User: The target is a SET domain-containing protein-lysine N-methyltransferase from Verrucomicrobiota.

Target sequence: MPQKNKKSPRRTATPAASRLKARKSGVHGKGVCATTSIRKGTRIIEYTGEHIPWKKAMDLPPHDPSDPYHTFYFSLDNGDVIDAGKGGNDSRWINHSCDPNCETSETDNRIFVYALRSIQPGEELFYDYKIVPAERRTNALEKQFACRCGSANCRGTMVEPK

Starting minibinder: QRIERRELVLTPNQLNVFIAAAEAARRSKDPEKFLREIIDYAEEASRRNEGTDAETVSIRFVFQ

In silico complex, binder last:
Amino acid sequence: MPQKNKKSPRRTATPAASRLKARKSGVHGKGVCATTSIRKGTRIIEYTGEHIPWKKAMDLPPHDPSDPYHTFYFSLDNGDVIDAGKGGNDSRWINHSCDPNCETSETDNRIFVYALRSIQPGEELFYDYKIVPAERRTNALEKQFACRCGSANCRGTMVEPK
Amino acid sequence: QRIERRELVLTPNQLNVFIAAAEAARRSKDPEKFLREIIDYAEEASRRNEGTDAETVSIRFVFQ
């Protein structure tokens, strides 16, 4: 489950749907690609969905029973999660990379995706999920969140380094 | 100081939510209370899983 990367930039972007397309990923399953160039610092898209308490999320069935490890939740600082299975947009398909071209940040309990650098048409969008366990990392936890992003600096796991 | 060792048997969805909630607890006003609430709730979920054939992952953690 991804977490925010840093403080929000202030710029509001043009409508995100016209600049993105969900399609088969070069790294895993479905992904999101740019359809136009996107400037560094652009607010690309909001991660939308139903805001629910973490207890409710824990009680829900998986979004996809055939891939129960793939969830559409984004955590918020207040302990709630955004459930993109209800009212979500294509941002829920943005994959993880250890060397991302996007970052996320939380403003007023909303999650926004920003360009870390210029993104060209056809380029797939990635952000670092930065999964941080509450307890010590274990081999089982690292396998749960294995990463196959293919970057030269790939950590092999989405779990954030110590 | 008493060290509590707990084993949770969680579905992948439950584990994802558990980790996210625990991270939010780290940043809260009362991390110890929030984390205990999360662990207690996850233990309820783990017990419910015993009566099912759902795919689960076992995790162990130390709570102080």
């Amino acid at each position: 489950m991804p977490q925010k990367n840093k403080k929000s930039p202030r710029r509001t972007a043009t409508p995100a749907a016209s600049r993105l397309k969900a399609r088969k990923s070069g790294v895993h399953g479905k992904g999101v690609c740019a359809t136009t160039s996107i400037r560094k610092g652009t607010r690309i898209i909001e991660y939308t969905g139903e805001h629910i308490p973490w207890k409710k999320a824990m009680d829900l069935p998986p979004h996809d029973p055939s891939d129960p490890y793939h969830t559409f939740y984004f955590s918020l600082d207040n302990g709630d999660v955004i459930d993109a299975g209800k009212g979500g947009n294509d941002s829920r398909w943005i994959n993880h990379s250890c060397d991302p071209n996007c970052e996320t940040s939380e403003t007023d309990n909303r999650i926004f995706v920003y360009a870390l650098r210029s993104i060209q048409p056809g380029e797939e969008l990635f952000y670092d999920y930065k999964i941080v366990p509450a307890e010590r990392r274990t081999n089982a936890l690292e396998k749960q969140f294995a990463c196959r992003c293919g970057s030269a600096n790939c950590r092999g796991t989405m779990v954030e380094p110590k | 100081q008493r060290i509590e060792r707990r084993e949770l048997v969680l579905t992948p969805n439950q584990l994802n939510v558990f980790i996210a909630a625990a991270e939010a607890a780290r940043r809260s006003k009362d991390p110890e209370k929030f984390l205990r609430e999360i662990i207690d709730y996850a233990e309820e979920a783990s017990r419910r899983n015993e009566g099912t054939d759902a795919e689960t992952v076992s995790i162990r953690f130390v709570f102080q």

Model: Every structure and binding effect described here is predicted by computation, not measured in a laboratory.

User: What does R26T do in the binder's first helix?

Model: Computed binding goes up. R26 only grazes the target's V132, whereas T26, in a shifted pose, hydrogen-bonds to the V132 backbone and packs against V132 and P133. A short side chain with a hydroxyl seems to suit this target loop better than a long, charged one. This variant becomes the parent, the design that further swaps build on and are compared with.

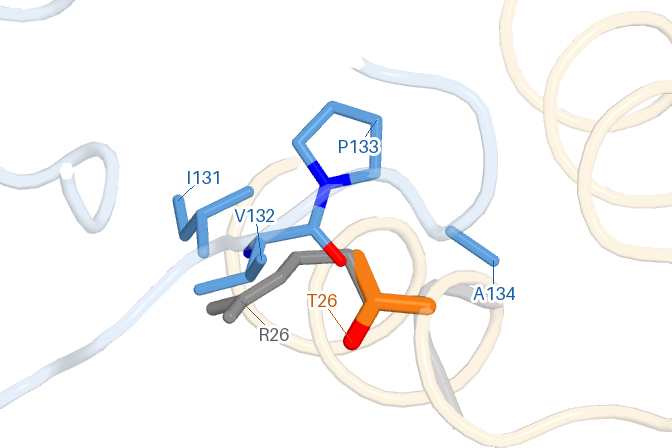
R26T beside target residues I131 to A134, with the old binder overlaid on the new pose, the old side chain gray, the new one orange and the target blue. Only one of the repeated predictions is pictured each time, with dashes for its possible hydrogen bonds; the discussion ignores those that don't recur across predictions.

User: And E37T, in the second helix?

Model: The predicted effect is negative, so E37 stays. The glutamate rests against the target's W54 and K55 and forms a salt bridge with K55, while threonine hardly reaches either. The pose moves, and binder V57 leaves target Y69. The loss of reach and charge probably contributes.

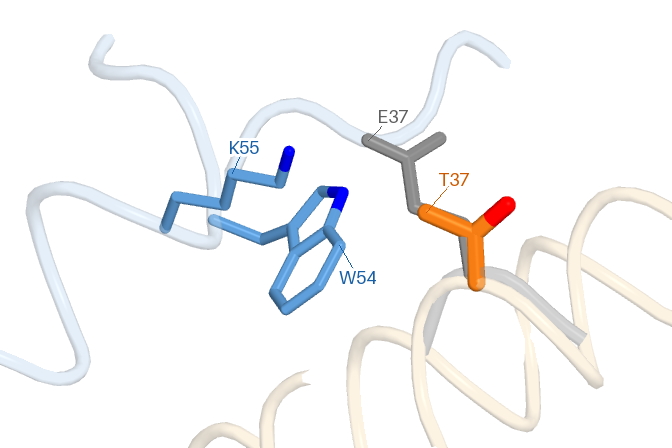
E37T near target W54 and K55, with the old binder overlaid on the new pose.

User: What happens with A20L in the first helix?

Model: The modelled interface improves. A20 meets the target's S75 through a backbone hydrogen bond, while L20 packs against both Y73 and S75. The pose shifts, separating binder N13 from target Y73 and binder I19 from target I131, but the larger nonpolar side chain apparently more than compensates. A20L joins R26T in the parent.

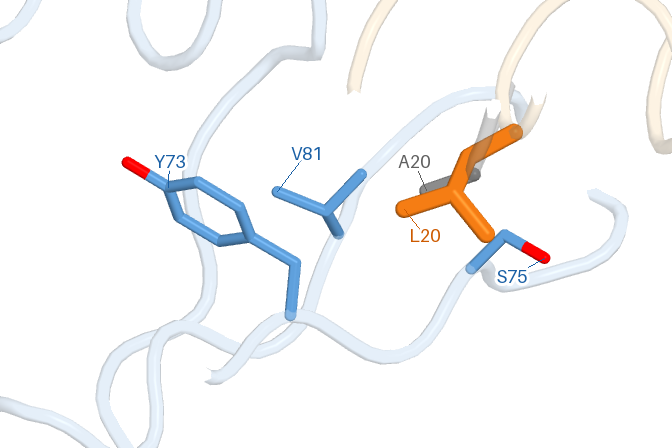
A20L with target Y73, S75 and V81.

User: How does N13V + E37I fare, with a swap in each helix?

Model: This variant is less likely to bind, by the model, and is dropped. The N13 amide hydrogen-bonds to the target backbone at A57 and L60. Valine cannot do that and keeps only the packing against target P62. I37 gives up the salt bridge to target K55 and only brushes W54 and K55. In the altered pose, binder I19 regains target I131, while binder Y41 stops packing against target D59. Both swaps remove polar contacts, so either could be responsible.

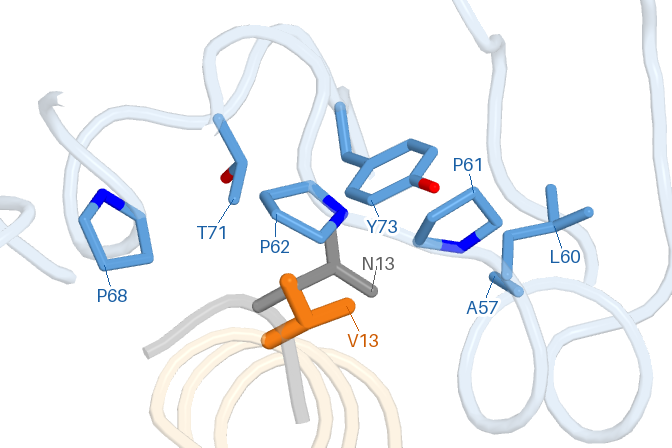
N13V amid target residues including A57, L60, P62 and Y73.

User: What about E55P, in a binder loop?

Model: Computed binding is about the same, and the parent stands. E55 only skims the target's P68 and Y69, and proline makes no lasting contact, so there seems to be little to lose here.

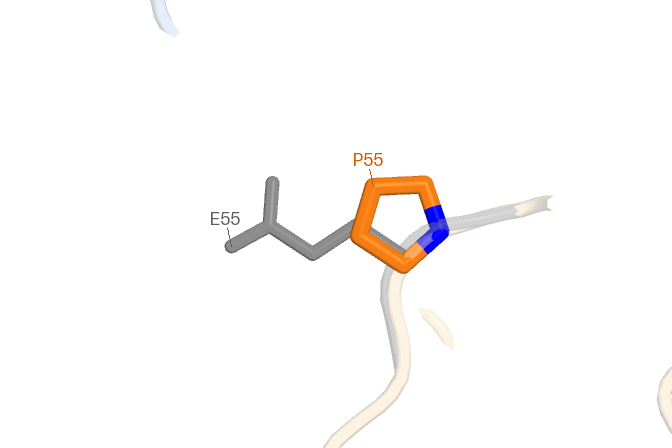
E55P, with the old binder overlaid on the new pose and no target residue close enough to draw.

User: What comes of V17Y + E37R?

Model: The modelled interface deteriorates sharply, and neither swap is kept. In the parent, V17 on the first helix nestles among the target's W54, A57, M58 and Y73, and E37 pairs with target K55. The variant cannot be placed reliably, so its contacts are unknown. Tyrosine may be too large for the valine's niche, and arginine may repel K55, but their effects cannot be separated.

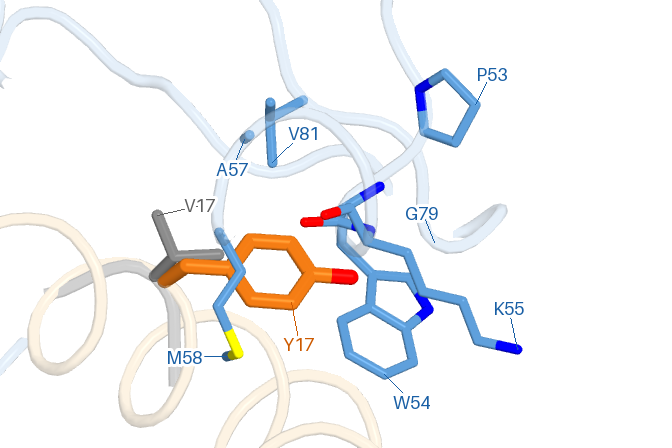
V17Y near target W54, A57 and M58, with the variant overlaid on the earlier design's pose.

User: And I38Y, in the second helix?

Model: Computed binding goes down steeply, so I38 stays. Both side chains pack against the target's W54, but with tyrosine the pose shifts: binder F34 loses target W54 and G79, and binder E37 also comes away from W54. The larger ring seems to keep its own contact at its neighbours' expense.

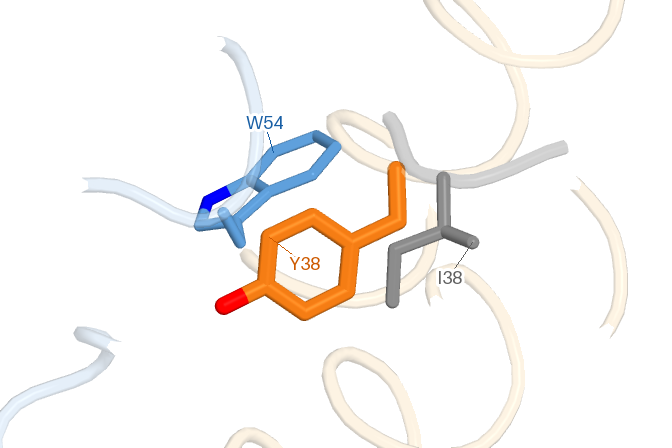
I38Y beside target W54.

User: What does P12L + F34I do?

Model: Its predicted effect is negative, and the parent is retained. On the first helix, L12 keeps the proline's contacts with target P68 and Y69 and adds Q144. On the second, I34 loses the phenylalanine's hold on target W54 and G79. Binder N16 also loses its hydrogen bond to the target's Y69 backbone, and binder E37 no longer packs against W54 and K55. Thinner packing around W54 is a plausible cause, though P12L may share the blame.

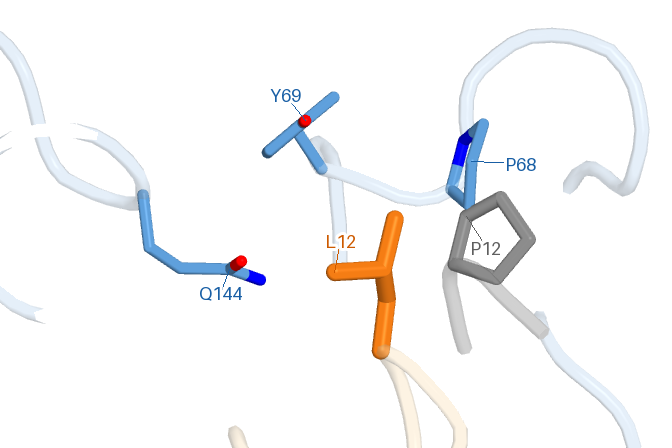
P12L with target P68, Y69 and Q144.

User: How about V57A, in the binder's second strand?

Model: By the model, binding is about as likely as before. V57 lies against the target's Y69 and alanine has no stable partner, which suggests that this contact is dispensable. The parent keeps V57.

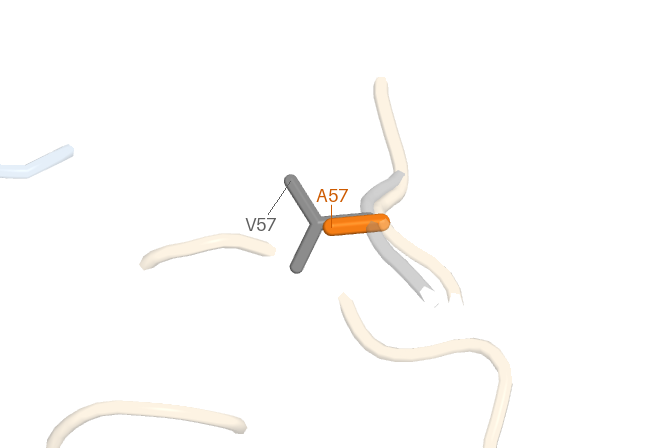
V57A, with the old binder overlaid on the new pose and no target residue within drawing range.

User: What is the result of A21W in the first helix?

Model: The variant is far less likely to bind, by the model, and is set aside. A21 sits against the target's W54. Tryptophan also reaches target G79 and V81, but the pose shifts and binder V17 and F34 both lose W54. Binder N13 trades packing against target P62 for a hydrogen bond to Y73, and binder I19 picks up target I131. Despite the new contacts, the bulky ring appears to disrupt a fit around W54 that alanine allows.

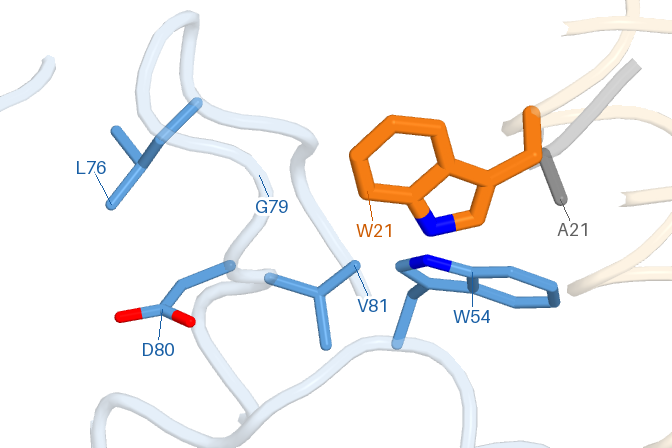
A21W with target W54, L76, G79, D80 and V81.

User: And N13Q + R60A?

Model: The predicted effect is neutral, and neither swap carries forward. Q13 keeps the hydrogen bond to the target's A57 backbone, packs against L60 instead of bonding to it, and exchanges P62 for packing and a hydrogen bond with Y73. On the second strand, R60 has no stable partner and A60 just grazes target E135. The longer amide may be a fair substitute at binder position 13, though it is not tested alone.

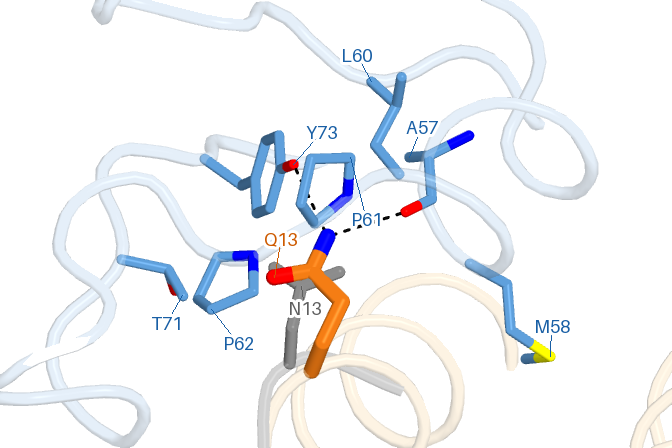
N13Q among target residues including A57, L60, P62 and Y73.

User: What does R48N do in the second helix?

Model: Computed binding holds roughly level, and the parent is unchanged. R48 forms a salt bridge with the target's D59, while the shorter, neutral asparagine makes no lasting contact. That charge pair seems to add little.

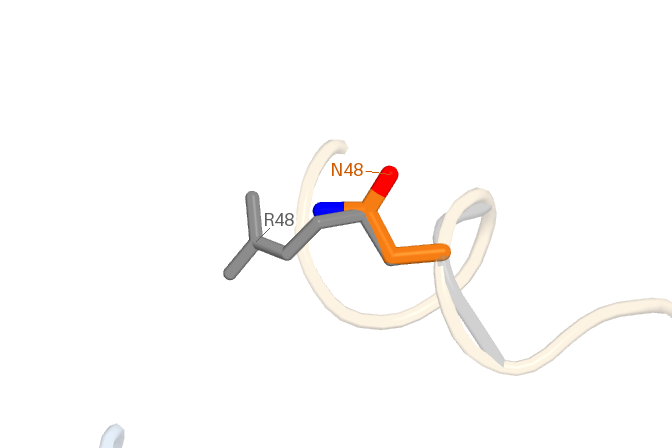
R48N, with the old binder overlaid on the new pose and no target residue near enough to show.

User: How does V17E + E55K turn out?

Model: The predicted effect is strongly negative, so both swaps are discarded. No trustworthy pose emerges from which to read new contacts. Binder E55 only skirts target P68 and Y69 and tolerates proline, so suspicion falls on V17E, which would put a charge among the target's largely nonpolar W54, A57, M58 and Y73. A contribution from the lysine cannot be excluded.

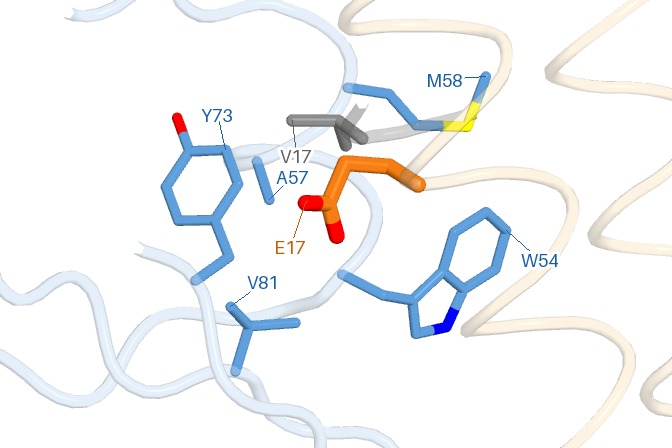
V17E with target W54, A57, M58, Y73 and V81.

User: What about L35A, in the second helix?

Model: The modelled interface neither improves nor deteriorates appreciably. Neither leucine nor alanine engages the target consistently. Binder I19 gains contact with target I131 to no evident benefit, and L35 stays.

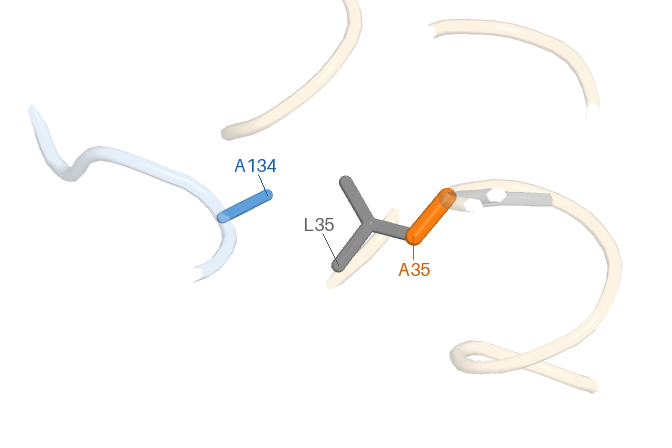
L35A and target A134, with the old binder overlaid on the new pose.

User: What happens with F18T + R60E?

Model: This variant is more likely to bind, by the model, and becomes the parent. Position 18, on the first helix, only brushes the target's M58 with either side chain. Where R60 has no stable partner, E60 packs against target R136 and forms a salt bridge with it. Binder V62 also gains target A134, while binder E37 loses its packing against target W54 and K55 and its salt bridge. Offering R136 an opposite charge is the likeliest explanation, but F18T may contribute.

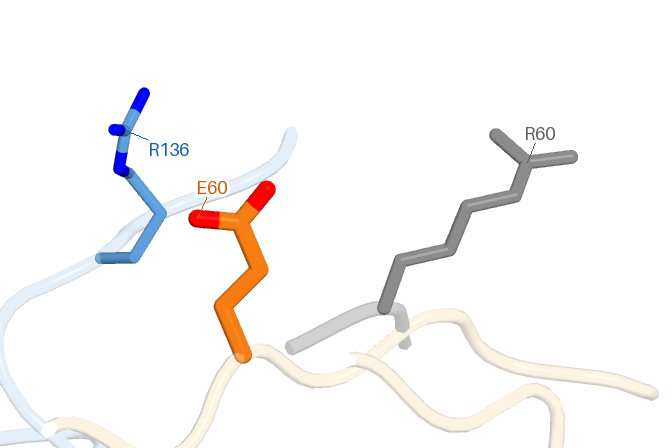
R60E beside target R136, with the old binder overlaid on the new pose.

User: And E23Q, in the first helix?

Model: Computed binding hardly moves, so E23 remains. The glutamate hydrogen-bonds to the target's S75, whereas glutamine bonds to the K130 backbone and packs against I131 and V132. Binder N16 meanwhile loses its bond to the target's Y69 backbone. The gains and losses appear to cancel.

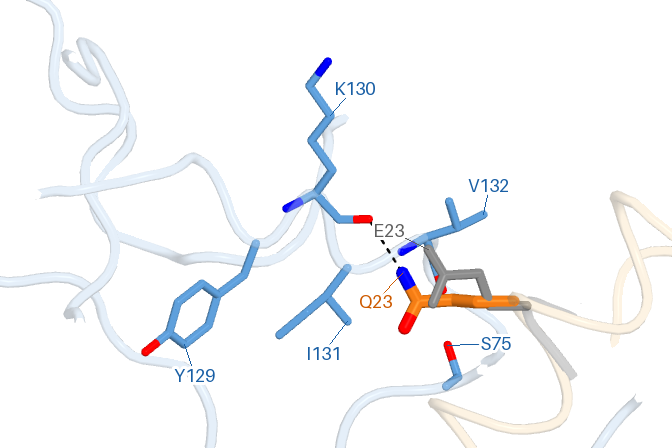
E23Q with target S75, Y129, K130, I131 and V132.

User: Which design is best overall?

Model: It carries F18T + A20L + R26T + R60E. By the model, it is far more likely to bind than the starting design, and its interface is predicted with confidence.

Final sequence: QRIERRELVLTPNQLNVTILAAEAATRSKDPEKFLREIIDYAEEASRRNEGTDAETVSIEFVFQ

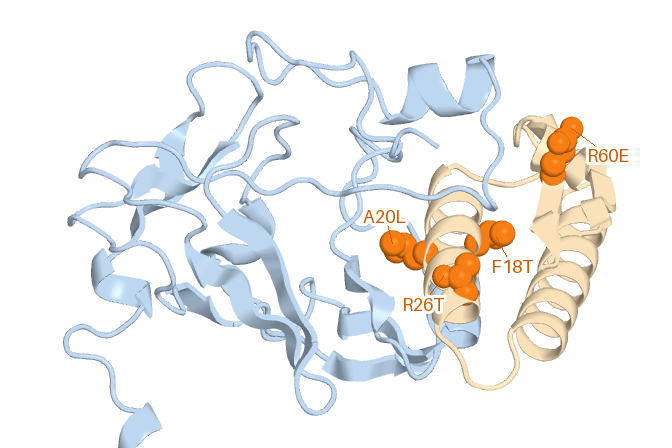
The whole final complex, with the target pale blue, the binder pale orange and side chains that differ from the start as orange spheres.

User: What does this target want from a binder?

Model: The predictions favor closely fitted nonpolar packing around the target's W54, supplied by a compact V17, a small A21, and F34, I38 and Y41. Nearby, they prefer leucine to alanine at binder position 20, against target Y73 and S75.

Around that core, they favor well-placed polar groups: an amide at binder position 13 for the target backbone near A57, N16 for target Y69, T71 and Q144, and probably an acid at binder position 60 for target R136. Threonine is preferred to arginine at binder position 26, although its contacts with the target loop are not evident in the final complex. Glutamate is preferred to threonine at binder position 37, although the best design manages without its salt bridge.

Binder positions 23, 35, 48, 55 and 57 tolerate the single swaps tried. The predictions argue against large aromatic rings at binder positions 21 and 38 and, less certainly because those swaps come in pairs, against bulk or charge at 17, losing the amide at 13 or losing the ring at 34.